# Tuning a minibinder against a ParB family partition protein

A phenylalanine at the end of a β-strand is the landmark of this site, offering a partner both a backbone to pair with and an aromatic ring to lean on. It belongs to our target, a bacterial partition protein of the ParB/RepB/Spo0J family.

Target sequence: MADVERKKQALGRGLGALIPGLGDSAGPARNLLRLPIERLRPMTGGQPRQLFDEARLEELAASVREVGILSPLLVRAVPGGYEIIAGERRWRAAQRAGLLDVPVIVRERTGDDEAFELGLVENLQRDDLNAIEVAHSYRRLLEEFGYTQERLAKRVGKDRSTLANSLRLLKLPERVQQMTASGELSEGHARALLSLEDAGAILEAARKVVREGLSVRQTEALARRGSRDKPAKPAPRESPAVRDLIERLQRSLGARVRIQHRGGRGKLEIRFSSLDQLDAVLKKLL

The starting minibinder, 93 residues long: DDDDEFSIVLEFEKLPNLGFSEDKSNYLYVKFNLIVTVGGEEERYTGIRKYNGKTKKSEFTLLSASNELDKRILKLFMDLSKQIMPVLWEIFN

Predicted structure:
Amino acid sequence: MADVERKKQALGRGLGALIPGLGDSAGPARNLLRLPIERLRPMTGGQPRQLFDEARLEELAASVREVGILSPLLVRAVPGGYEIIAGERRWRAAQRAGLLDVPVIVRERTGDDEAFELGLVENLQRDDLNAIEVAHSYRRLLEEFGYTQERLAKRVGKDRSTLANSLRLLKLPERVQQMTASGELSEGHARALLSLEDAGAILEAARKVVREGLSVRQTEALARRGSRDKPAKPAPRESPAVRDLIERLQRSLGARVRIQHRGGRGKLEIRFSSLDQLDAVLKKLL
Amino acid sequence: DDDDEFSIVLEFEKLPNLGFSEDKSNYLYVKFNLIVTVGGEEERYTGIRKYNGKTKKSEFTLLSASNELDKRILKLFMDLSKQIMPVLWEIFN
């Protein structure tokens, strides 16, 4: 422990100490630390709990064991330690590799957080992120750094529609998000399933895609049939009476209708885009 | 255009049969809440429908409204609850 702390202090004085006059207006050393691995913990409630299989994690651990962690984890201070904002995969691999500490960038609570923001954007450029991890990172940047979708898209070198589609993946049922994160579904498959409006229909279609090995184009076709009242009858998940009521109400009201029910309870939901649409519905009932 | 500002939700819950005389197997009682959201304001109406599975007719009783009674919203409430009762009969039986 004492030797690690002294080694850490010496490394922290690296290029800055060796090259006098190197400016530090927003240098990487400002918030860059090495922290004991036991001081870090994964973020609670923020991401799917299982993003990788064990074989891929062991491969990463072998690499970490040989060369260490080259890209710092992104963390923030919390009571009793640090919470991982990005880099949980690397943290788990470091644990398996037996590392005592890991390089981190700590988010500042006040003031300029440019180094943390740049680290998060750089983390998005990694080839080993799945589509769900990318989507969560985009959401974090939008919620915590005041980006609009347009500005964020420009910052990360994507068009706005690509970024918006990534964010929509987070609206998928949790099980489908897990299938996408694990690679059972590609991002293209997941995007095609988003054209279905019902969570049950999305999940059922996702299972069919995986079971039958459908292509992205076949998945798009499947999703189009499901959204167009196609009379194909795979398995009756909804009562025919419920489906018929939804169709009648949508036709008569000119609005989207959803019905959910379980255990003697449920709801019928109608969404309107304007007061004029609501008024038109009320007039039809008179 | 804010879709979240304009919605109608009809919540429903099966109740135990309230009249336990005879032939209670022919009746379904459902409590409804109609929630109308307009411009961030919410109105809530509560009512009960008693449905006769044999005659396929139902009776509506309004229990409460959170604000001034709007006759157009009440008519919507009565019409939606009436239309769903045959479906709820099939689901809950």

That phenylalanine is target F272. In the starting model, the binder's first strand runs antiparallel to the target from F272 back to G264, while the binder's helix lies over a largely nonpolar surface that includes target V242, L245 and L285. Every verdict on binding here comes from a predicted score for the interface, and the structures too are computed rather than measured. Each round mutates the parent sequence, meaning the best design so far, and is judged against it.

## Round 1: F12->M/F92->V

With F12->M/F92->V, predicted affinity falls sharply. In the parent sequence, binder F12 sits on the first strand, hydrogen bonding to the backbone of target G266 and nestling against H261, R265 and K267. Binder F92, at the end of the helix, touches nearby target G264.

The mutant cannot be placed reliably on the target. Losing both rings probably strips packing from this end of the interface, though the blame cannot be divided between them.

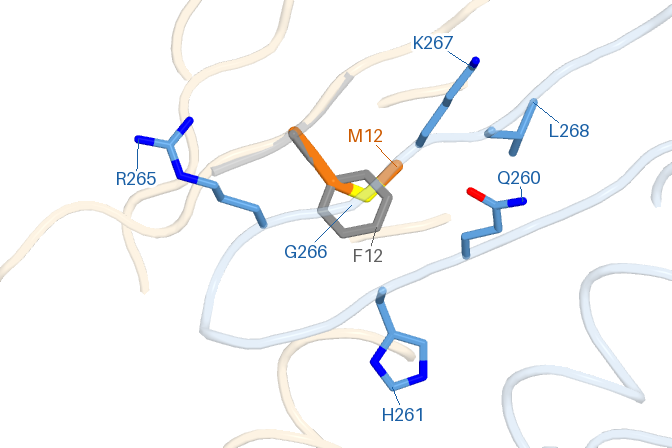
Binder F12->M beside target H261, R265, G266 and K267, with the old side chain in gray, the new one in orange and target residues in blue. Here and below, any dashes link polar atoms that lie close in one sampled model; a bond that most other predictions lack is treated as absent in the text.

## Round 2: V87->A

V87->A scores below the parent sequence. From the binder's helix, valine reaches target A241, V242 and L245, whereas alanine keeps only A241 and the pose shifts. The valine's methyl groups appear to fill a small hydrophobic patch that alanine is too short to cover.

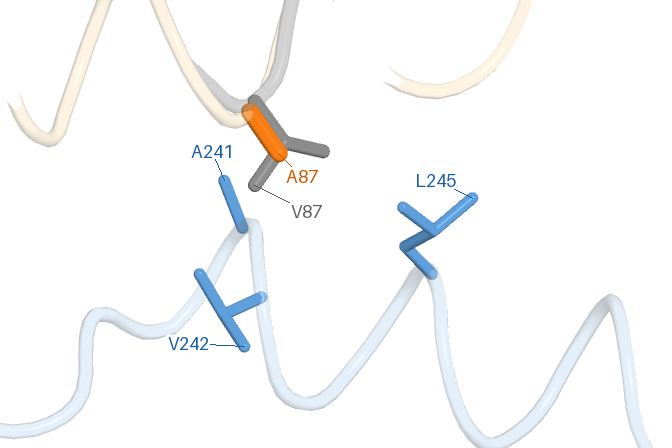
V87->A with target A241, V242 and L245, the old binder superimposed on the new pose.

## Round 3: F12->L/E90->S

The calculation strongly disfavors F12->L/E90->S. No convincing complex emerges, so only the old contacts can guide us. Binder E90, on the helix, merely grazes target S239 and A241, while F12 is closely engaged with target H261 and R265 through K267.

Taken with round 1, this suggests that an aliphatic side chain cannot stand in for the flat ring at position 12. It remains an inference, since both variants carry a second mutation.

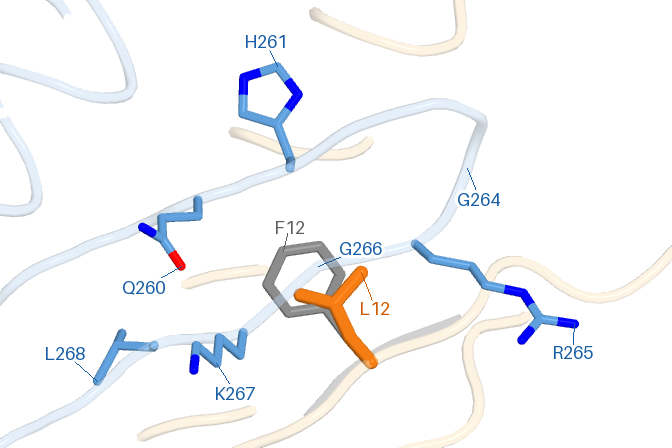
F12->L overlaid on the earlier pose, with target H261 and G264 through L268.

## Round 4: F6->I/K56->G

F6->I/K56->G is superior by the score and becomes the parent sequence. At the start of the binder's first strand, isoleucine preserves the backbone hydrogen bond to target F272 and the packing against F272, S274 and L275, and it also reaches L278. The pose adjusts, bringing binder L80 against target L249.

A β-branched residue suits a strand, which may help. However, position 56 on the fourth strand could act through the fold, even though neither lysine nor glycine there keeps hold of the target. The gain belongs to the pair.

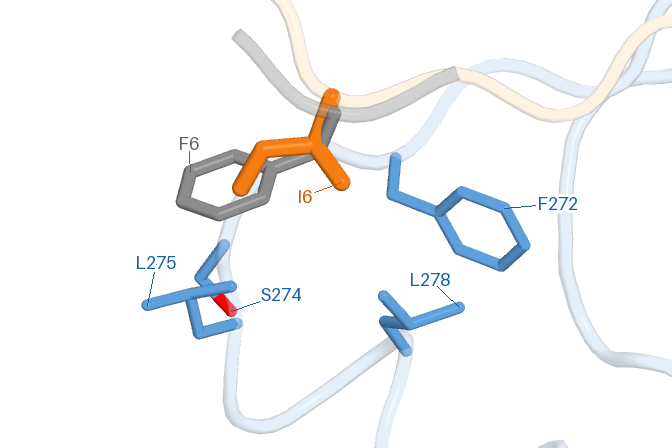
F6->I among target F272, S274, L275 and L278, with the old binder placed on the new pose.

## Round 5: V9->F/E13->P

Predicted affinity falls steeply for V9->F/E13->P. Both positions lie on the binder's pairing strand, where V9 rests against target K267 and E269, and E13 against R265. The mutant has no dependable binding mode.

Proline lacks an amide hydrogen and fits poorly in a regular strand, so it may distort the pairing. Phenylalanine could also be too bulky for the space between the target's long charged side chains.

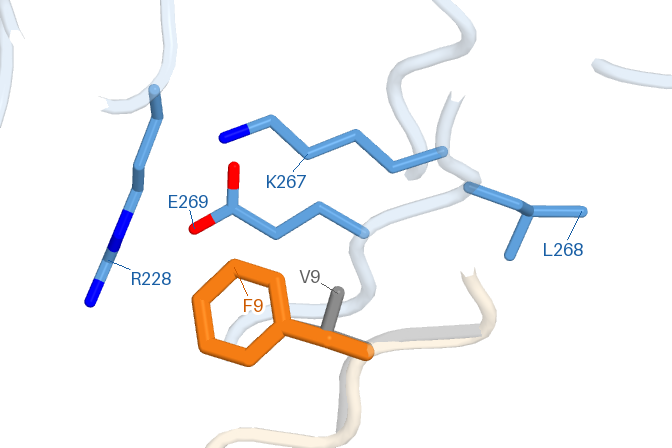
V9->F superimposed on the earlier pose, near target R228, K267, L268 and E269.

## Round 6: V87->Y

V87->Y scores far below the parent sequence. Tyrosine still touches target L245 and adds a hydrogen bond to R248, but it gives up A241 and V242. The binder moves, and its L80 loses target L249.

Alanine seemed too small here, and tyrosine seems too large to let the helix settle. The new hydrogen bond evidently does not repay the loss of a close nonpolar fit.

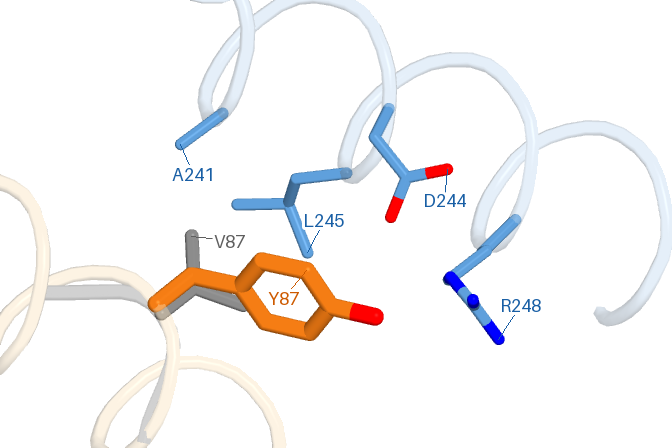
V87->Y with target A241, D244, L245 and R248, the old binder aligned to the new pose.

## Round 7: D3->S/I6->Y

D3->S/I6->Y leaves predicted affinity about where it was, so the parent sequence stays. Binder position 3 lies in the N-terminal loop and has no lasting contact as either residue. In a shifted pose, Y6 holds the backbone bond to target F272 and the packing with F272, S274 and L275, but lets go of L278 at no evident net cost.

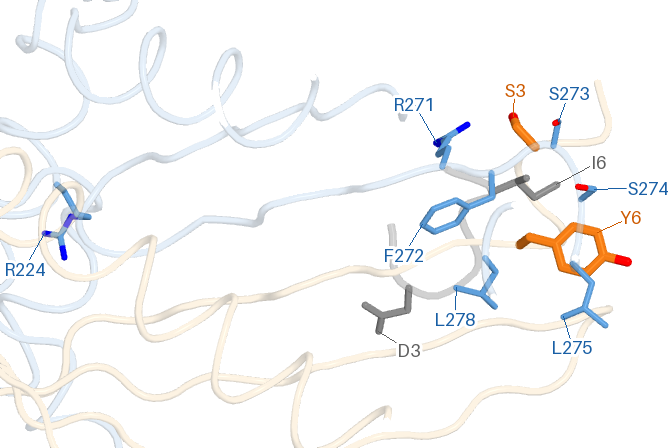
I6->Y and D3->S, shown with target R224, R271 through L275, and L278.

## Round 8: I6->Y

On its own, I6->Y also scores level with the parent sequence and is not kept. Tyrosine again retains isoleucine's contacts except for target L278, while binder I8 picks up target I270.

Position 6 thus accepts a branched or an aromatic side chain, which makes the L278 contact a doubtful explanation for round 4. The comparison with round 7 also suggests that D3->S does little.

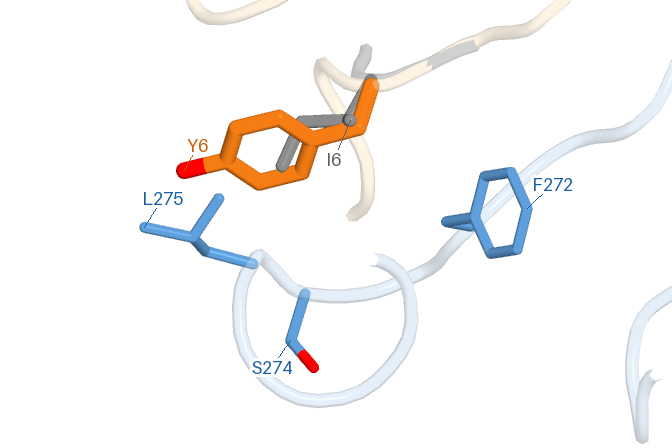
I6->Y beside target F272, S274 and L275, with the old binder overlaid on the new pose.

## Round 9: L10->F/E13->A

L10->F/E13->A is heavily disfavored by the calculation. Binder L10 normally pairs its backbone with target L268 in the middle of the strand, and E13 lies along target R265. The mutant yields no trustworthy pose.

A larger ring at position 10 might disturb the seating of the strand, and alanine at 13 offers less surface and a weaker preference for β structure. Either or both could be responsible.

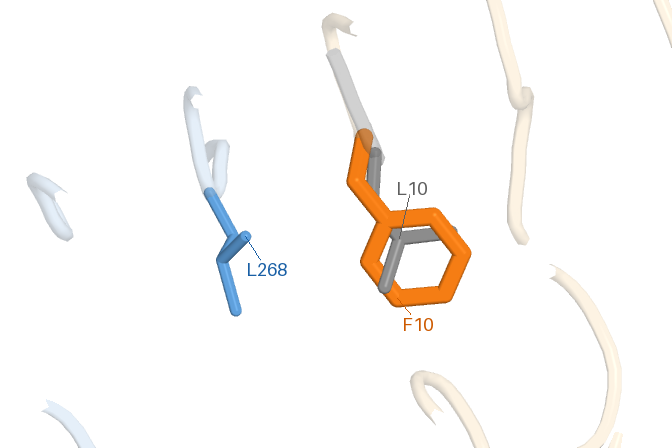
L10->F opposite target L268, with the variant set onto the earlier pose.

## Round 10: D2->H/E13->K

The score is essentially unchanged by D2->H/E13->K, and neither mutation is carried forward. Binder loop position 2 makes no stable contact before or after. K13 still lies against target R265 in a shifted pose, although it now brings positive charge close to the arginine.

That tolerance suggests that packing by a long side chain matters more at position 13 than the sign of its charge.

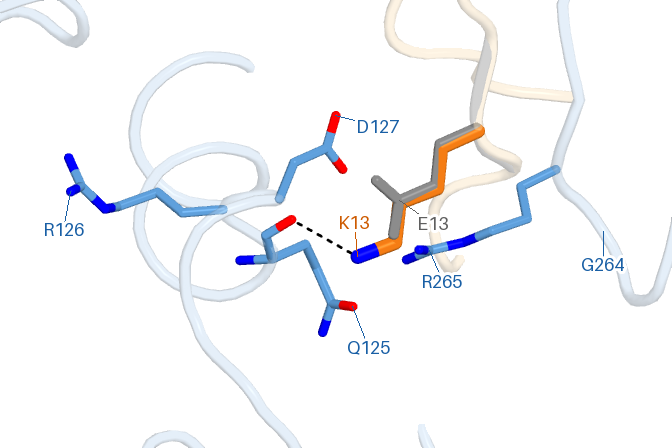
E13->K with target Q125, R126, D127, G264 and R265, the old binder fitted to the new pose.

## Round 11: K75->S

K75->S is neither favored nor disfavored, and the parent sequence keeps its lysine. On the binder's helix, K75 leans on target L285 and hydrogen bonds to its backbone. Serine keeps such a bond but loses the packing, so the lysine's long aliphatic stem seems to add little.

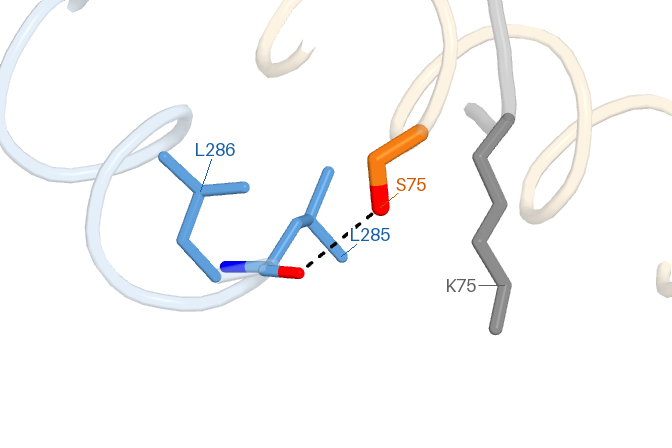
K75->S next to target L285 and L286.

## Round 12: D3->S/S7->K

Predicted affinity rises with D3->S/S7->K, and both mutations enter the parent sequence. On the pairing strand, binder S7 only brushes target I270 and F272. Lysine reaches farther, forming a salt bridge with target E269 and lying along R271 despite their like charges. The pose shifts, and binder L80 slips off target L249.

Position 3 remains without a persistent contact, and D3->S looked neutral earlier. The salt bridge across the paired strands is therefore the likelier source of the gain, although S7->K is not tested alone.

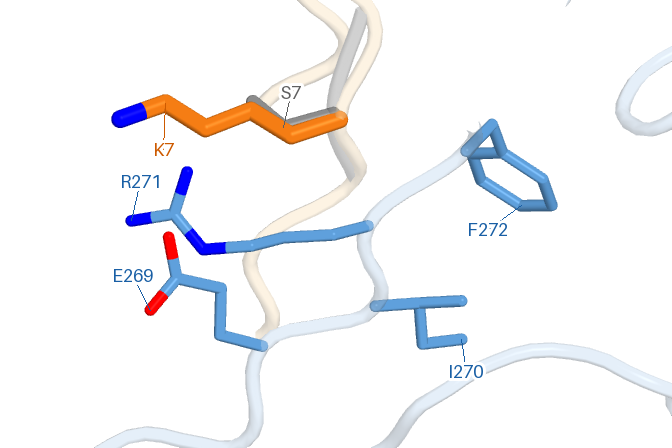
S7->K facing target E269, I270, R271 and F272, with the old binder superimposed on the new pose.

## Round 13: L76->A

L76->A scores about the same as the parent sequence and is set aside. Leucine on the binder's helix touches target L285, and after a shift in pose alanine does too. Unlike position 87, this spot tolerates a shorter side chain, perhaps because the helix can move to maintain the contact.

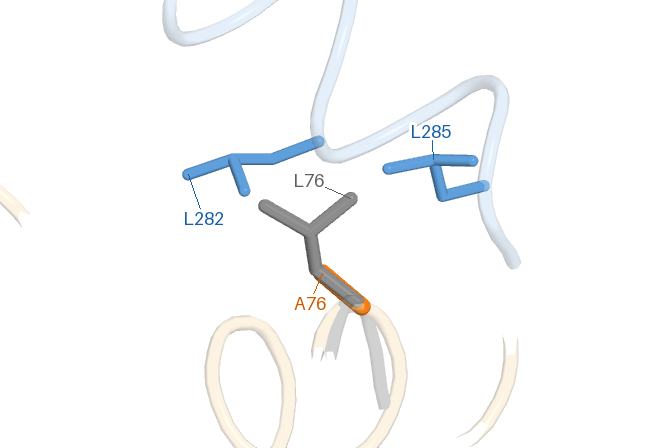
L76->A alongside target L282 and L285.

## Round 14: L10->H

L10->H is inferior by the score. Histidine preserves the backbone hydrogen bond to target L268 and even adds packing against that residue as the pose shifts, so the contacts do not explain the loss.

One possibility is that a ring fits less well than leucine at this point in the binder's strand. That would agree with round 9, where phenylalanine occupied the position.

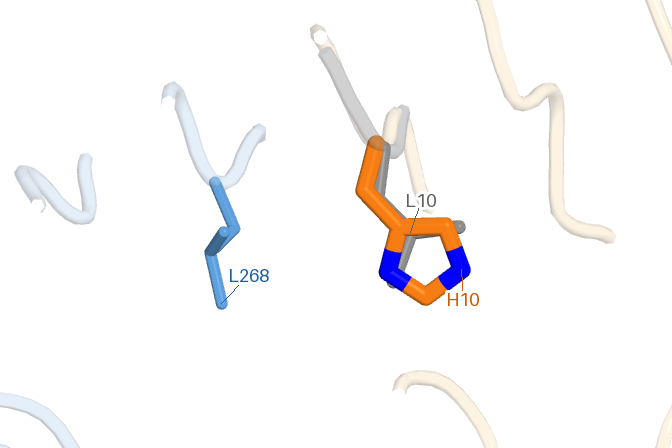
L10->H and target L268, with the old binder aligned to the new pose.

## Round 15: K31->L/K71->R

Predicted affinity holds roughly steady with K31->L/K71->R, leaving the parent sequence in place. Binder K31, on the second strand, forms a salt bridge with target E122, while leucine finds no regular partner. Position 71 on the helix has none as either lysine or arginine.

The mutant adopts a different pose, so the even score may reflect other contacts compensating for the lost bridge.

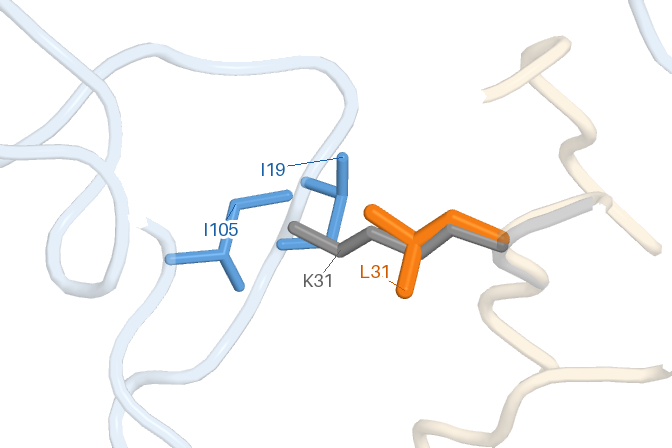
K31->L with target I19 and I105, the old binder placed on the new pose.

## Round 16: K31->R

K31->R scores on a par with the parent sequence and is not adopted. Arginine keeps the positive charge, yet the pose shifts and the contact with target E122 disappears. Both replacements of binder K31 lose this salt bridge without a clear penalty, which argues that it is dispensable.

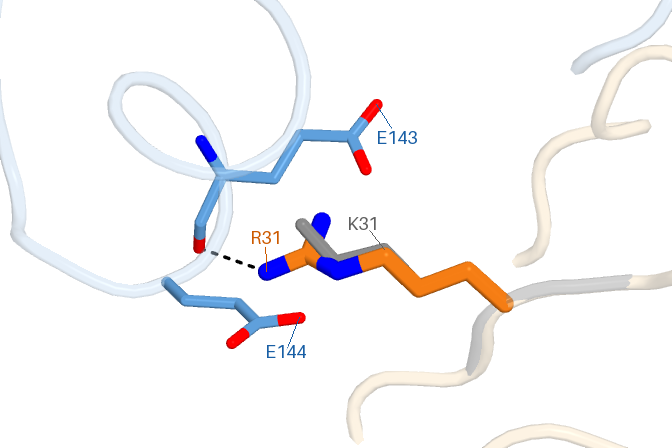
K31->R with target E143 and E144, the old binder overlaid on the new pose.

## Round 17: K14->E

The calculation favors K14->E, which joins the parent sequence. At the far end of the pairing strand, both residues touch target G264 and bond to it through the backbone. Glutamate also rests against target V216 and hydrogen bonds to its backbone.

As the pose shifts, binder S25 gains a backbone hydrogen bond to target R217, binder W89 settles against that arginine, and binder F92 gains a backbone hydrogen bond to target S215. A carboxylate can accept a bond from a backbone amide, as lysine's side chain cannot, and it should be more comfortable near R217. Plausibly this draws a further patch of the target into the interface.

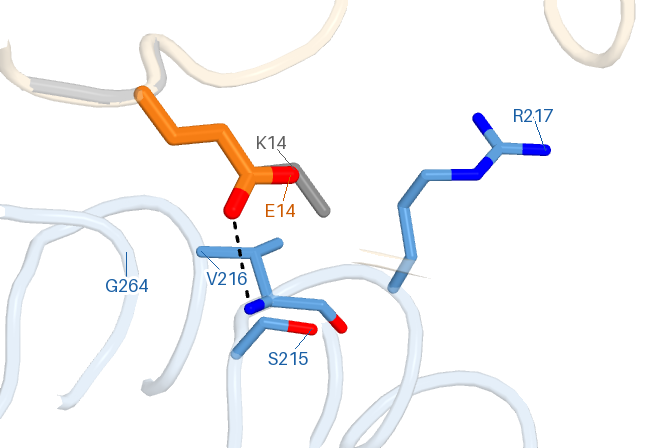
K14->E among target S215, V216, R217 and G264, with the old binder fitted to the new pose.

## The final design

The best design is the one from round 17. It carries D3->S/F6->I/S7->K/K14->E/K56->G, scores far above the starting design and has a confidently predicted interface.

Final sequence: DDSDEIKIVLEFEELPNLGFSEDKSNYLYVKFNLIVTVGGEEERYTGIRKYNGKTGKSEFTLLSASNELDKRILKLFMDLSKQIMPVLWEIFN

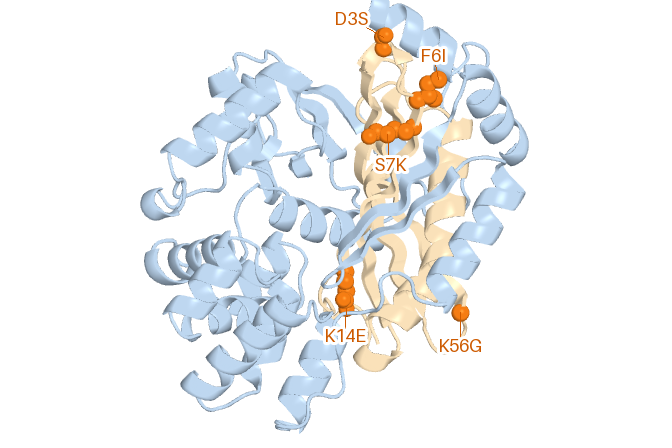
The whole final complex, with the target in pale blue, the binder in pale orange and side chains that differ from the start as orange spheres.

## What this target wants from a binder

The predictions favor a binder strand whose positions 6, 8, 10, 12 and 14 pair with the backbone of target F272, I270, L268, G266 and G264. Along it, they accept isoleucine or tyrosine at 6 and prefer leucine to a ring at 10. Phenylalanine at 12 and a lysine at 7 that reaches target E269 also look valuable, though that evidence comes from paired mutations. Glutamate at 14, engaging target V216, is the one gain traced to a single mutation.

On the binder's helix, the predictions favor a compact hydrophobic residue, valine, at 87 against target A241, V242 and L245. Binder L80, I84 and I91 extend that nonpolar face and R72 forms a salt bridge with target D279, although none of these is varied. Binder positions 31, 75 and 76 tolerate the replacements tried, and 13 appears to take a long side chain of either charge.

By the same calculations, the changes to avoid are shrinking or greatly enlarging residue 87 and placing histidine at 10. With less certainty, they also warn against removing the ring at 12, adding aromatic bulk at 9 or 10, and putting proline or alanine at 13.